Interviewer: How does a small helical protein grip a site where greasy side chains lie among many positive charges? That is the problem on this dihydrofolate reductase from Pseudomonadota, and we start with a 64-residue minibinder.

Target: MTLPLILVVAVADNGVIGRDNRLLWRLRTDLKRFRELTWGKPMIMGRKTFESIGKPLPGRATIVLTREPGFSAEGVHVARGWDEAVAMGQEIAVRMGADAVAVAGGAEIYALALPHVARIHLTQVHTAPEGDAIFPDFDRSAFTETRRSEHPKGADDEHPFTFIDFERRSRSRQG

Starting binder: MSEEEKEKEVAKKEEPILKEILKVLKKLQKKMKEEGVKDKKLIKKVENKKRYVERKITFIEISF

Folding the sequences together gives this model.
């Protein structure tokens, strides 16, 4: 039995998730939530997302999915295609005792993952910055919203935000 | 003390300092804009230092 993929994303009201190596916002509350959701799991990400973090996050196993020839980094697993990344994630999750494989940006990685993920943990950041990376559209009718939690701007949060969780609907009786 | 525990302790001491540095860099960037500073190398240098500090804070907050 394969473990579920879970997608974790923070997206602005205008759909922006990134801008050319710039941090669009810093939300301490969301970073803590990201840590909690990904802890003890393998995590698939793109090269640019990895480089913006700078090094592998402790307590997670980092898988970088990239077409860049010869890319390598200390403490990082490298995959060259989506199927390889998922297979690698499944193997590592079993070794770690994890209950899921996490997916973290960027836009290209999200687009590859969205058709396959069981859950989406979305942070709606209430701002509309300029940006060049957009969260891909996905078929919301394929998911049920299971949690919504509105958060005012906290002491270390630059914007108000809303946590929204989605779970993919069962395929067995729905056409 | 394990290496991971040592890193966590250093991060706890570093984070408030980095946050103060970030505040100073943001104020500097705002002041440069208000004063009409046009030196592209200086503008980029300040932006790069700000991004570096932001990434360090972010790394601490999602790590520990």
């Amino acid at each position: 039995m394969t473990l579920p993929l879970i997608l974790v994303v923070a997206v602005a009201d205008n759909g922006v998730i990134g801008r050319d190596n710039r941090l669009l916002w810093r939300l301490r509350t969301d970073l803590k939530r990201f840590r909690e959701l990904t802890w003890g799991k393998p995590m698939i990400m793109g090269r640019k997302t990895f480089e913006s973090i700078g090094k592998p996050l402790p307590g997670r196993a980092t898988i970088v999915l990239t077409r860049e020839p010869g890319f390598s980094a200390e403490g990082v697993h490298v995959a060259r295609g989506w199927d390889e990344a998922v297979a690698m994630g499944q193997e590592i999750a079993v070794r770690m005792g994890a209950d899921a494989v996490a997916v973290a940006g960027g836009a290209e990685i999200y687009a590859l993952a969205l058709p396959h993920v069981a859950r989406i943990h979305l942070t709606q950041v209430h701002t509309a910055p300029e940006g060049d990376a957009i969260f891909p559209d996905f078929d919301r009718s394929a998911f049920t919203e299971t949690r919504r939690s509105e958060h005012p701007k906290g002491a270390d949060d630059e914007h108000p935000f809303t946590f929204i969780d989605f779970e993919r609907r069962s395929r067995s009786r729905q056409g | 003390m394990s290496e991971e525990e040592k890193e966590k302790e250093v991060a706890k001491k570093e984070e408030p300092i980095l946050k103060e540095i970030l505040k100073v860099l943001k104020k500097l960037q705002k002041k440069m804009k208000e004063e009409g500073v046009k030196d592209k190398k200086l503008i980029k240098k300040v932006e790069n230092k700000k991004r570096y500090v932001e990434r360090k804070i972010t790394f601490i907050e999602i790590s520990f």

Designer: Nothing here is measured in a lab: both the structures and the outcomes are computed. Each candidate mutates the working design, our best binder so far, and its mutations carry forward only if it does better.

Interviewer: With lysine 26 to histidine and phenylalanine 64 to arginine, does the binder hold on any differently?

Designer: Yes, it is predicted to lose much of its hold. In the first helix, binder Lys26 forms a salt bridge with target Glu158, while the terminal Phe64 grazes target Arg35. The candidate cannot be placed reliably, so there are no new contacts to explain the loss.

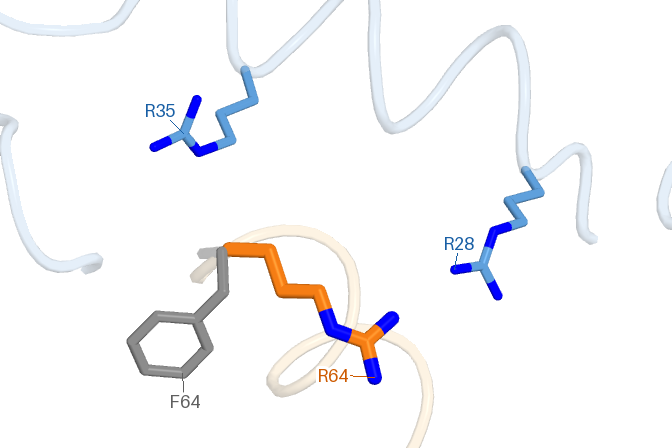
Phenylalanine 64 to arginine near target Arg28 and Arg35, with the old side chain gray, the new one orange and target residues blue. In every panel, a dashed line is a polar contact in that particular model; the text follows the consensus of the predictions, so the two can differ.

Interviewer: Suppose I'm ordering glutamate 54 to arginine with phenylalanine 64 to tyrosine. Better or worse?

Designer: Neither; predicted binding is about the same. In the second helix, position 54 trades packing against target Leu23 for a salt bridge with target Glu158, perhaps an even exchange. The terminal ring still only grazes target Arg35.

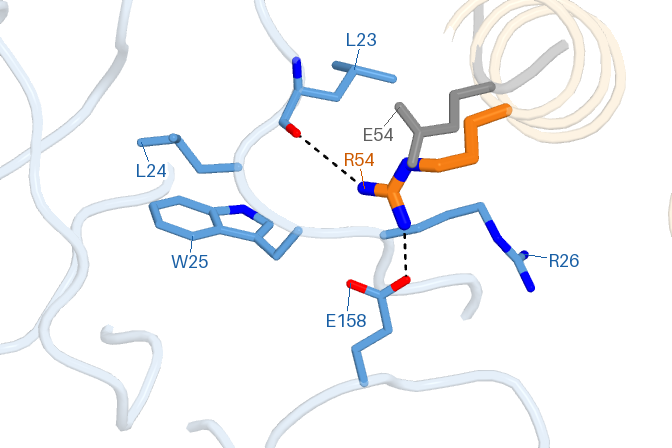
Glutamate 54 to arginine, with target Leu23, Arg26 and Glu158.

Interviewer: Choose a label for arginine 51 to histidine with isoleucine 62 to methionine: beneficial, detrimental or neutral.

Designer: Beneficial, by prediction, and both join the working design. Binder His51 still rests against target Arg22, without arginine's like charge. Binder Met62 keeps the contacts with target Leu31, Phe34 and Leu57 and adds Ile53. Reduced repulsion or a longer, more flexible side chain could be responsible.

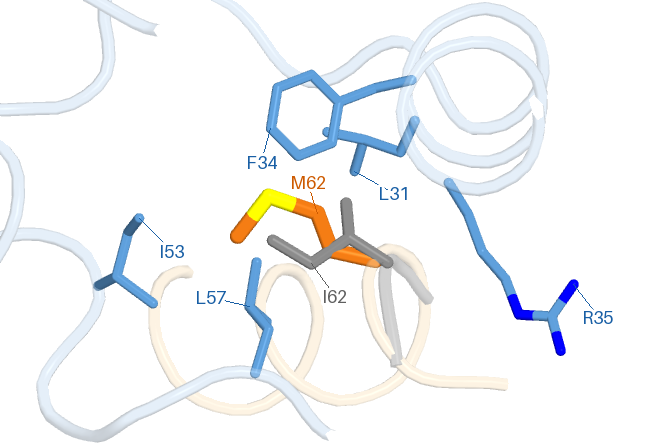
Isoleucine 62 to methionine, with target Leu31, Phe34, Ile53 and Leu57.

Interviewer: Is glutamate 4 to tyrosine likely to gain or lose affinity?

Designer: It is predicted to gain, and it carries forward. Early in the binder's first helix, Glu4 has no lasting contact, whereas Tyr4 lies against target Trp39 and Pro58. Aromatic rings suit the broad faces of tryptophan and proline, so this lone mutation probably adds an anchor.

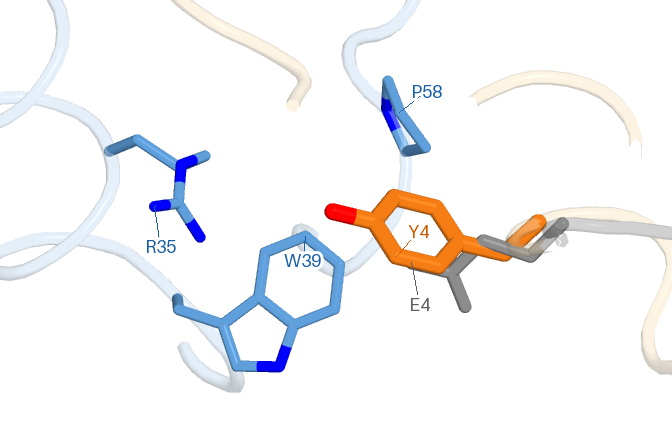
Glutamate 4 to tyrosine, with target Trp39 and Pro58.

Interviewer: Does glutamate 47 to glutamine with serine 63 to alanine make a weaker or stronger partner?

Designer: Apparently neither, as modelled. Either residue at binder position 47 only brushes target Arg22, and alanine meets target Pro58 as serine does. The serine hydroxyl seems dispensable.

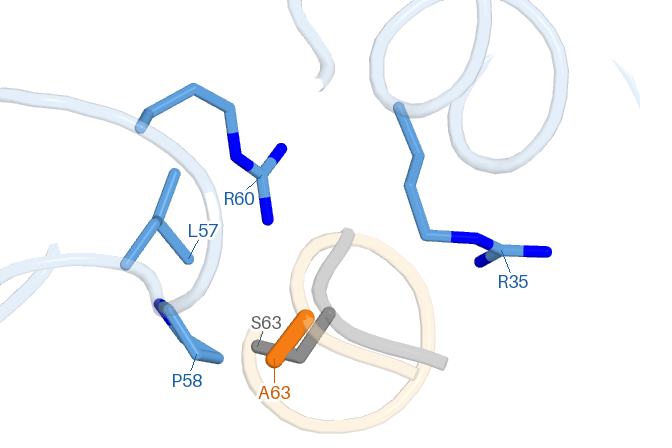
Serine 63 to alanine, with target Arg35 and Pro58.

Interviewer: Should I worry about lysine 26 to alanine with methionine 62 to alanine?

Designer: No, predicted binding hardly moves. Binder Lys26 is only just touching target Glu158 at this stage. Binder Ala62 keeps the backbone hydrogen bond to target Arg60 but gives up all of methionine's packing. The contacts don't explain why that costs so little.

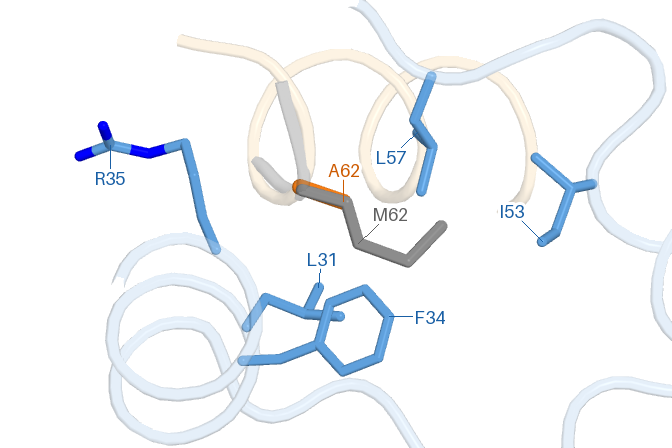
Methionine 62 to alanine, with target Leu31, Phe34, Ile53 and Leu57.

Interviewer: Does histidine 51 to glutamate with serine 63 to methionine change the hold?

Designer: Yes, the predicted hold is far poorer. Binder His51 and Ser63 sit against target Arg22 and Pro58 respectively, but the candidate has no dependable bound arrangement. Glutamate ought to suit a nearby arginine, so crowding by methionine is conceivable, though neither mutation is isolated.

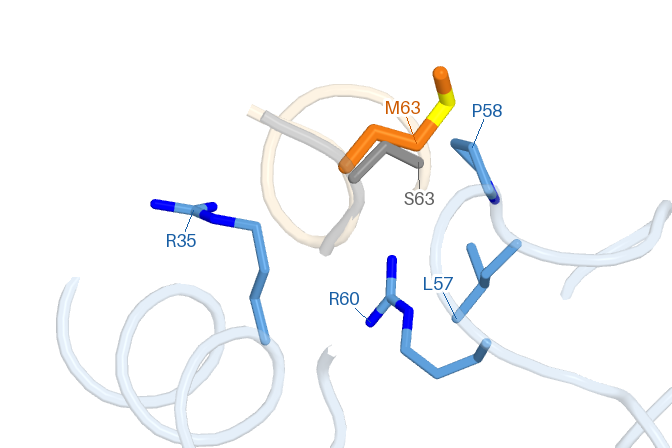
Serine 63 to methionine, with target Arg35, Leu57 and Pro58.

Interviewer: If I order histidine 51 to lysine with isoleucine 57 to tyrosine, is binding better or worse?

Designer: Worse; predicted binding drops. Lysine puts a positive charge back beside target Arg22, which may bring repulsion. Tyrosine leans on target Arg26 as isoleucine does, but binder Glu61 loses its salt bridge to that arginine, another possible cost.

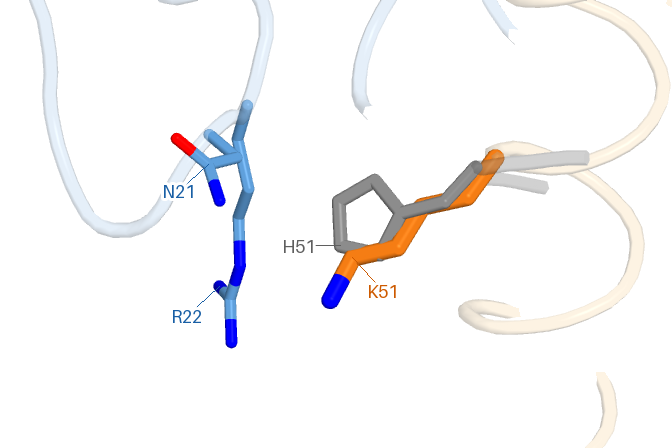
Histidine 51 to lysine, with target Asn21 and Arg22.

Interviewer: Which label fits isoleucine 57 to leucine?

Designer: Neutral, in the prediction. Both isomers lie against target Arg26, presumably along its hydrocarbon stem. Elsewhere, binder Glu15 gains a salt bridge to target Arg28 while binder Glu61 loses one to target Arg26.

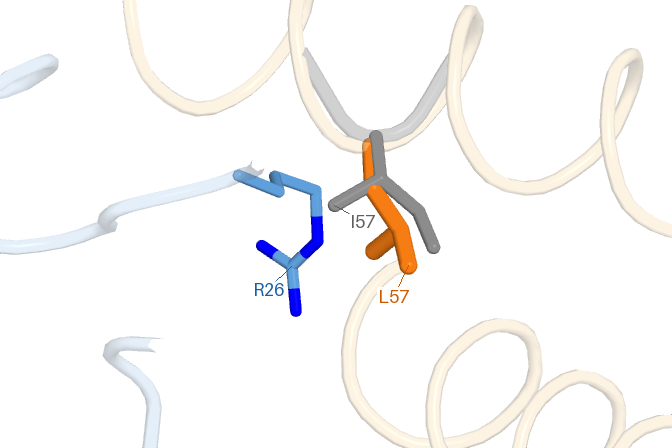
Isoleucine 57 to leucine, with target Arg26.

Interviewer: Assess lysine's turn at another position, arginine 55 to lysine, together with isoleucine 57 to leucine and glutamate 61 to tyrosine. Gain or loss?

Designer: A predicted gain in affinity, and all three enter the working design. Binder Arg55 only skims target Leu23 and Ser52, whereas lysine settles against Ser52 and hydrogen-bonds to the backbone of target Glu51. Binder Tyr61 gives up glutamate's salt bridges with target Arg26 and Arg28, and lies across both arginines and Leu31. An aromatic face suits flat, charged arginine groups. Since the leucine is neutral alone, the benefit probably involves position 55, 61 or both.

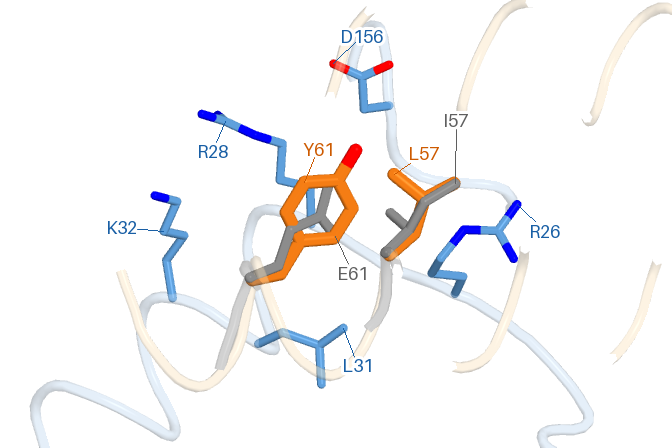
Glutamate 61 to tyrosine and isoleucine 57 to leucine, with target Arg26, Arg28 and Leu31.

Interviewer: Is the binder a weaker or stronger partner with tyrosine 4 to phenylalanine and phenylalanine 59 to proline?

Designer: Far weaker, as computed. The ring at position 4 keeps its partners. Binder Phe59, however, nestles against target Ile53, Lys55 and Leu57, which proline scarcely reaches. Proline also lacks the backbone NH that helices use for hydrogen bonding, so it may distort the second helix.

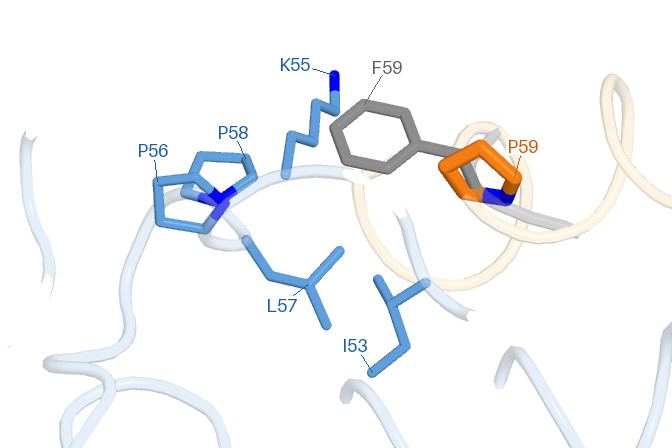
Phenylalanine 59 to proline, with target Ile53, Lys55 and Leu57.

Interviewer: Is there cause for concern in tyrosine 4 to aspartate with threonine 58 to glutamate?

Designer: Yes, binding is predicted to worsen. Binder Glu58 keeps threonine's contact with target Leu31 and adds a salt bridge to target Arg26, but aspartate lets go of target Trp39 and Pro58. The lost ring may outweigh the new charge pair.

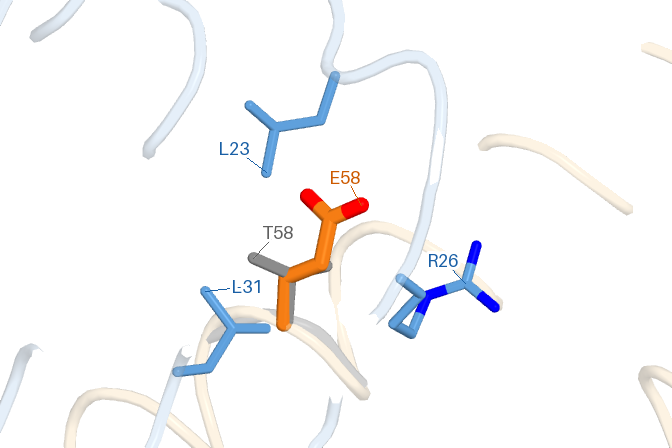
Threonine 58 to glutamate, with target Leu23, Arg26 and Leu31.

Interviewer: If we swap in phenylalanine 59 to leucine and serine 63 to asparagine, does the grip change?

Designer: Yes, it is expected to loosen. Binder Asn63 stays against target Pro58 and adds a backbone hydrogen bond with target Arg35. Of phenylalanine's three partners, though, leucine retains only a faint touch on target Ile53. Being hydrophobic may not be enough at position 59.

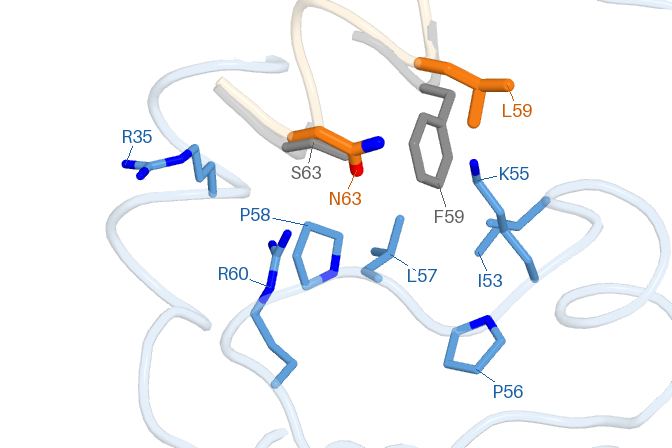
Serine 63 to asparagine and phenylalanine 59 to leucine, with target Arg35, Ile53 and Pro58.

Interviewer: Would ordering tyrosine 4 to phenylalanine, leucine 22 to lysine and leucine 57 to isoleucine get me a better or worse binder?

Designer: Worse, by prediction. Binder positions 4 and 57 keep their partners. In the first helix, Leu22 only brushes target Arg26, and lysine brings a like charge close to it. Repulsion is plausible, although the missing tyrosine hydroxyl could also matter.

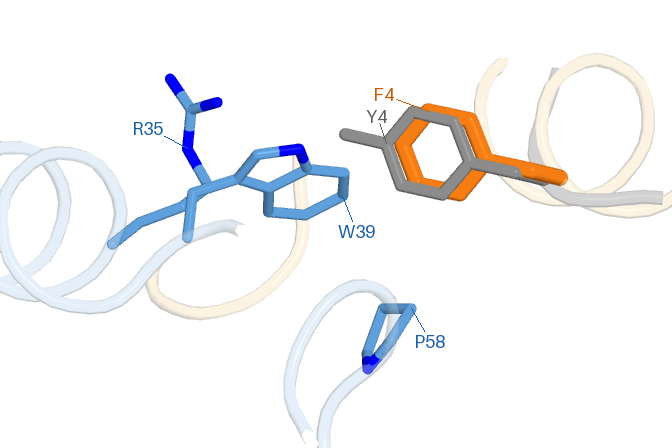
Tyrosine 4 to phenylalanine, with target Trp39 and Pro58.

Interviewer: How would you label tyrosine 4 to glutamate?

Designer: Detrimental to predicted binding. Glutamate leaves target Trp39 and merely skims target Pro58 and Gly59. This single reversal supports the idea that the ring's packing matters, even with the later mutations in place.

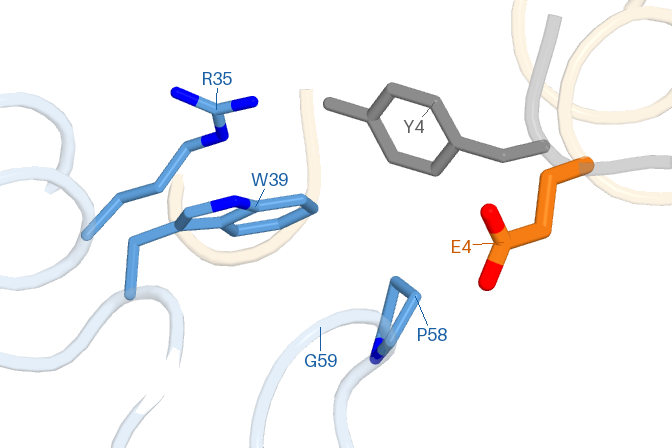
Tyrosine 4 to glutamate, with target Trp39, Pro58 and Gly59.

Interviewer: Is affinity likely to rise or fall with glutamate 47 to glutamine, tyrosine 61 to tryptophan and serine 63 to tyrosine?

Designer: It is predicted to fall sharply. Tryptophan adds target Asp156 to its position's contacts, and the new tyrosine adds target Leu57 and a backbone hydrogen bond with Arg35. But the salt bridge that binder Glu47 now makes with target Arg22 disappears, and binder Tyr4 leaves target Trp39. The larger rings may shift the binder.

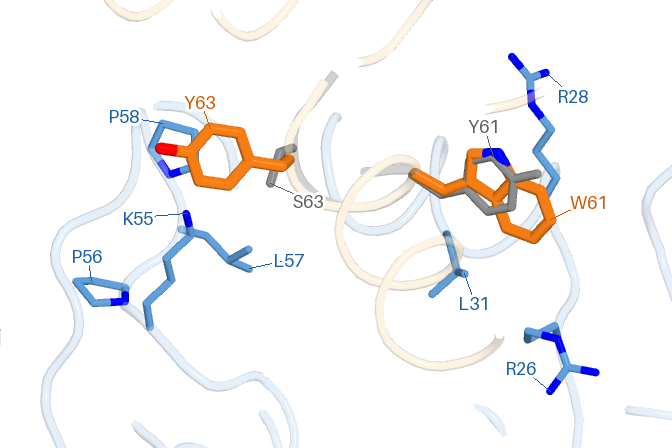
Tyrosine 61 to tryptophan and serine 63 to tyrosine, with target Arg26, Arg28, Leu57 and Pro58.

Interviewer: Weaker or stronger with lysine 26 to arginine and glutamate 54 to tryptophan?

Designer: Weaker, the prediction suggests. Arginine preserves lysine's bridge to target Glu158. Tryptophan spreads over target Leu23, Trp25 and Arg26, but removes the salt bridge that binder Glu54 now has with that arginine. This may leave neighbouring positive charges less well balanced.

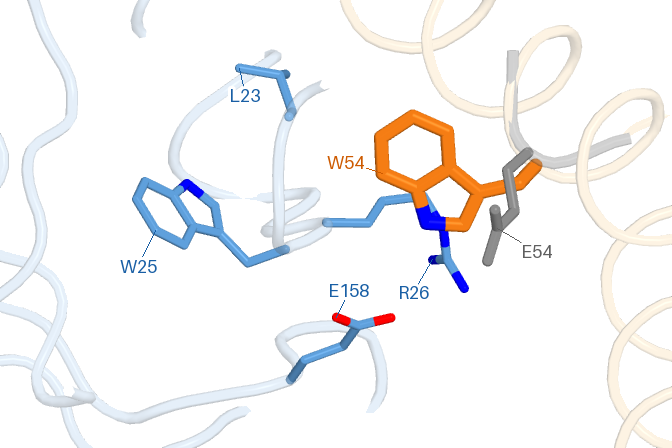
Glutamate 54 to tryptophan, with target Leu23, Trp25 and Arg26.

Interviewer: Need I worry about histidine 51 to isoleucine, threonine 58 to leucine and phenylalanine 64 to tyrosine?

Designer: No, modelled binding stays about level. Isoleucine still meets target Arg22, and the terminal residue keeps a backbone hydrogen bond with target Lys32. Leucine reaches target Arg26 as well as Leu31, perhaps offsetting the loss of binder Glu47's salt bridge and of binder Lys55's contact with target Ser52.

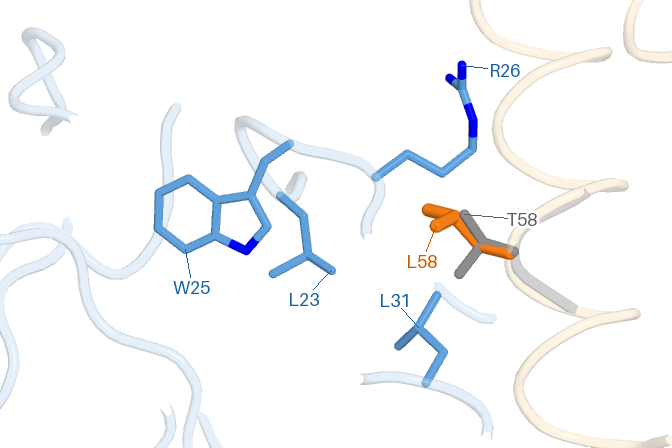
Threonine 58 to leucine, with target Arg26 and Leu31.

Interviewer: With tyrosine 4 to tryptophan and phenylalanine 59 to aspartate, is the hold any different?

Designer: Yes, it is predicted to slip. Tryptophan keeps the contacts with target Trp39 and Pro58, but aspartate loses those with target Ile53, Lys55 and Leu57. A short, charged side chain probably suits that largely nonpolar patch poorly.

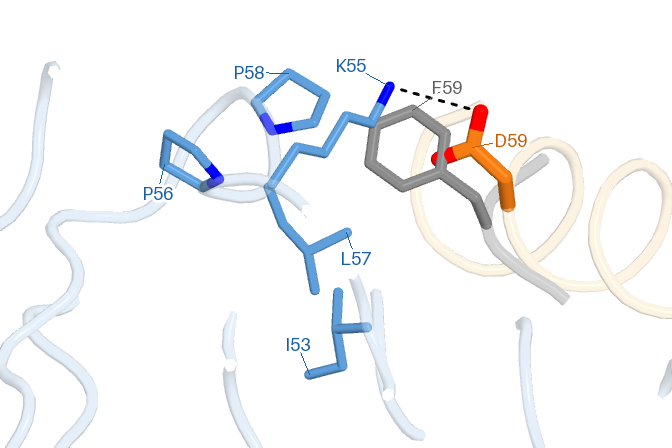
Phenylalanine 59 to aspartate, with target Ile53, Lys55 and Leu57.

Interviewer: Which design comes out best overall?

Designer: The working design carrying Tyr4, His51, Lys55, Leu57, Tyr61 and Met62. It is predicted to bind far better than the start, with a confidently modelled interface.

Final binder: MSEYEKEKEVAKKEEPILKEILKVLKKLQKKMKEEGVKDKKLIKKVENKKHYVEKKLTFIYMSF

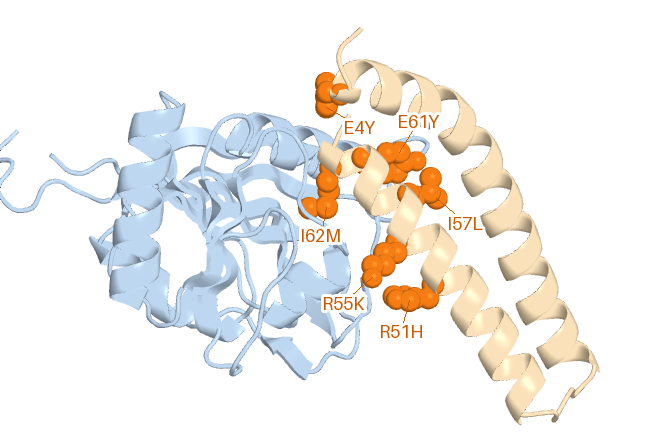
The final complex, with the target pale blue, the binder pale orange and side chains that differ from the start as orange spheres.

Interviewer: So what does this target want from a binder?

Designer: The predictions favor well-placed aromatic rings. The clearest case is binder Tyr4 against target Trp39 and Pro58. Binder Phe59 covers target Ile53, Lys55 and Leu57, and every candidate replacing it does worse, though each has a second mutation. Binder Tyr61 across target Arg26 and Arg28 is favored jointly with binder Lys55, which reaches the target's backbone.

They also lean toward an uncharged residue at binder position 51, with glutamates at 47 and 54 facing the target's arginines. Binder position 57 accepts leucine or isoleucine, 62 tolerates alanine despite methionine's packing, and 63 seems best kept small. They argue against new positive charges beside target Arg22 or, from position 22, target Arg26, against proline in the second helix, and against adding bulk at the expense of existing contacts.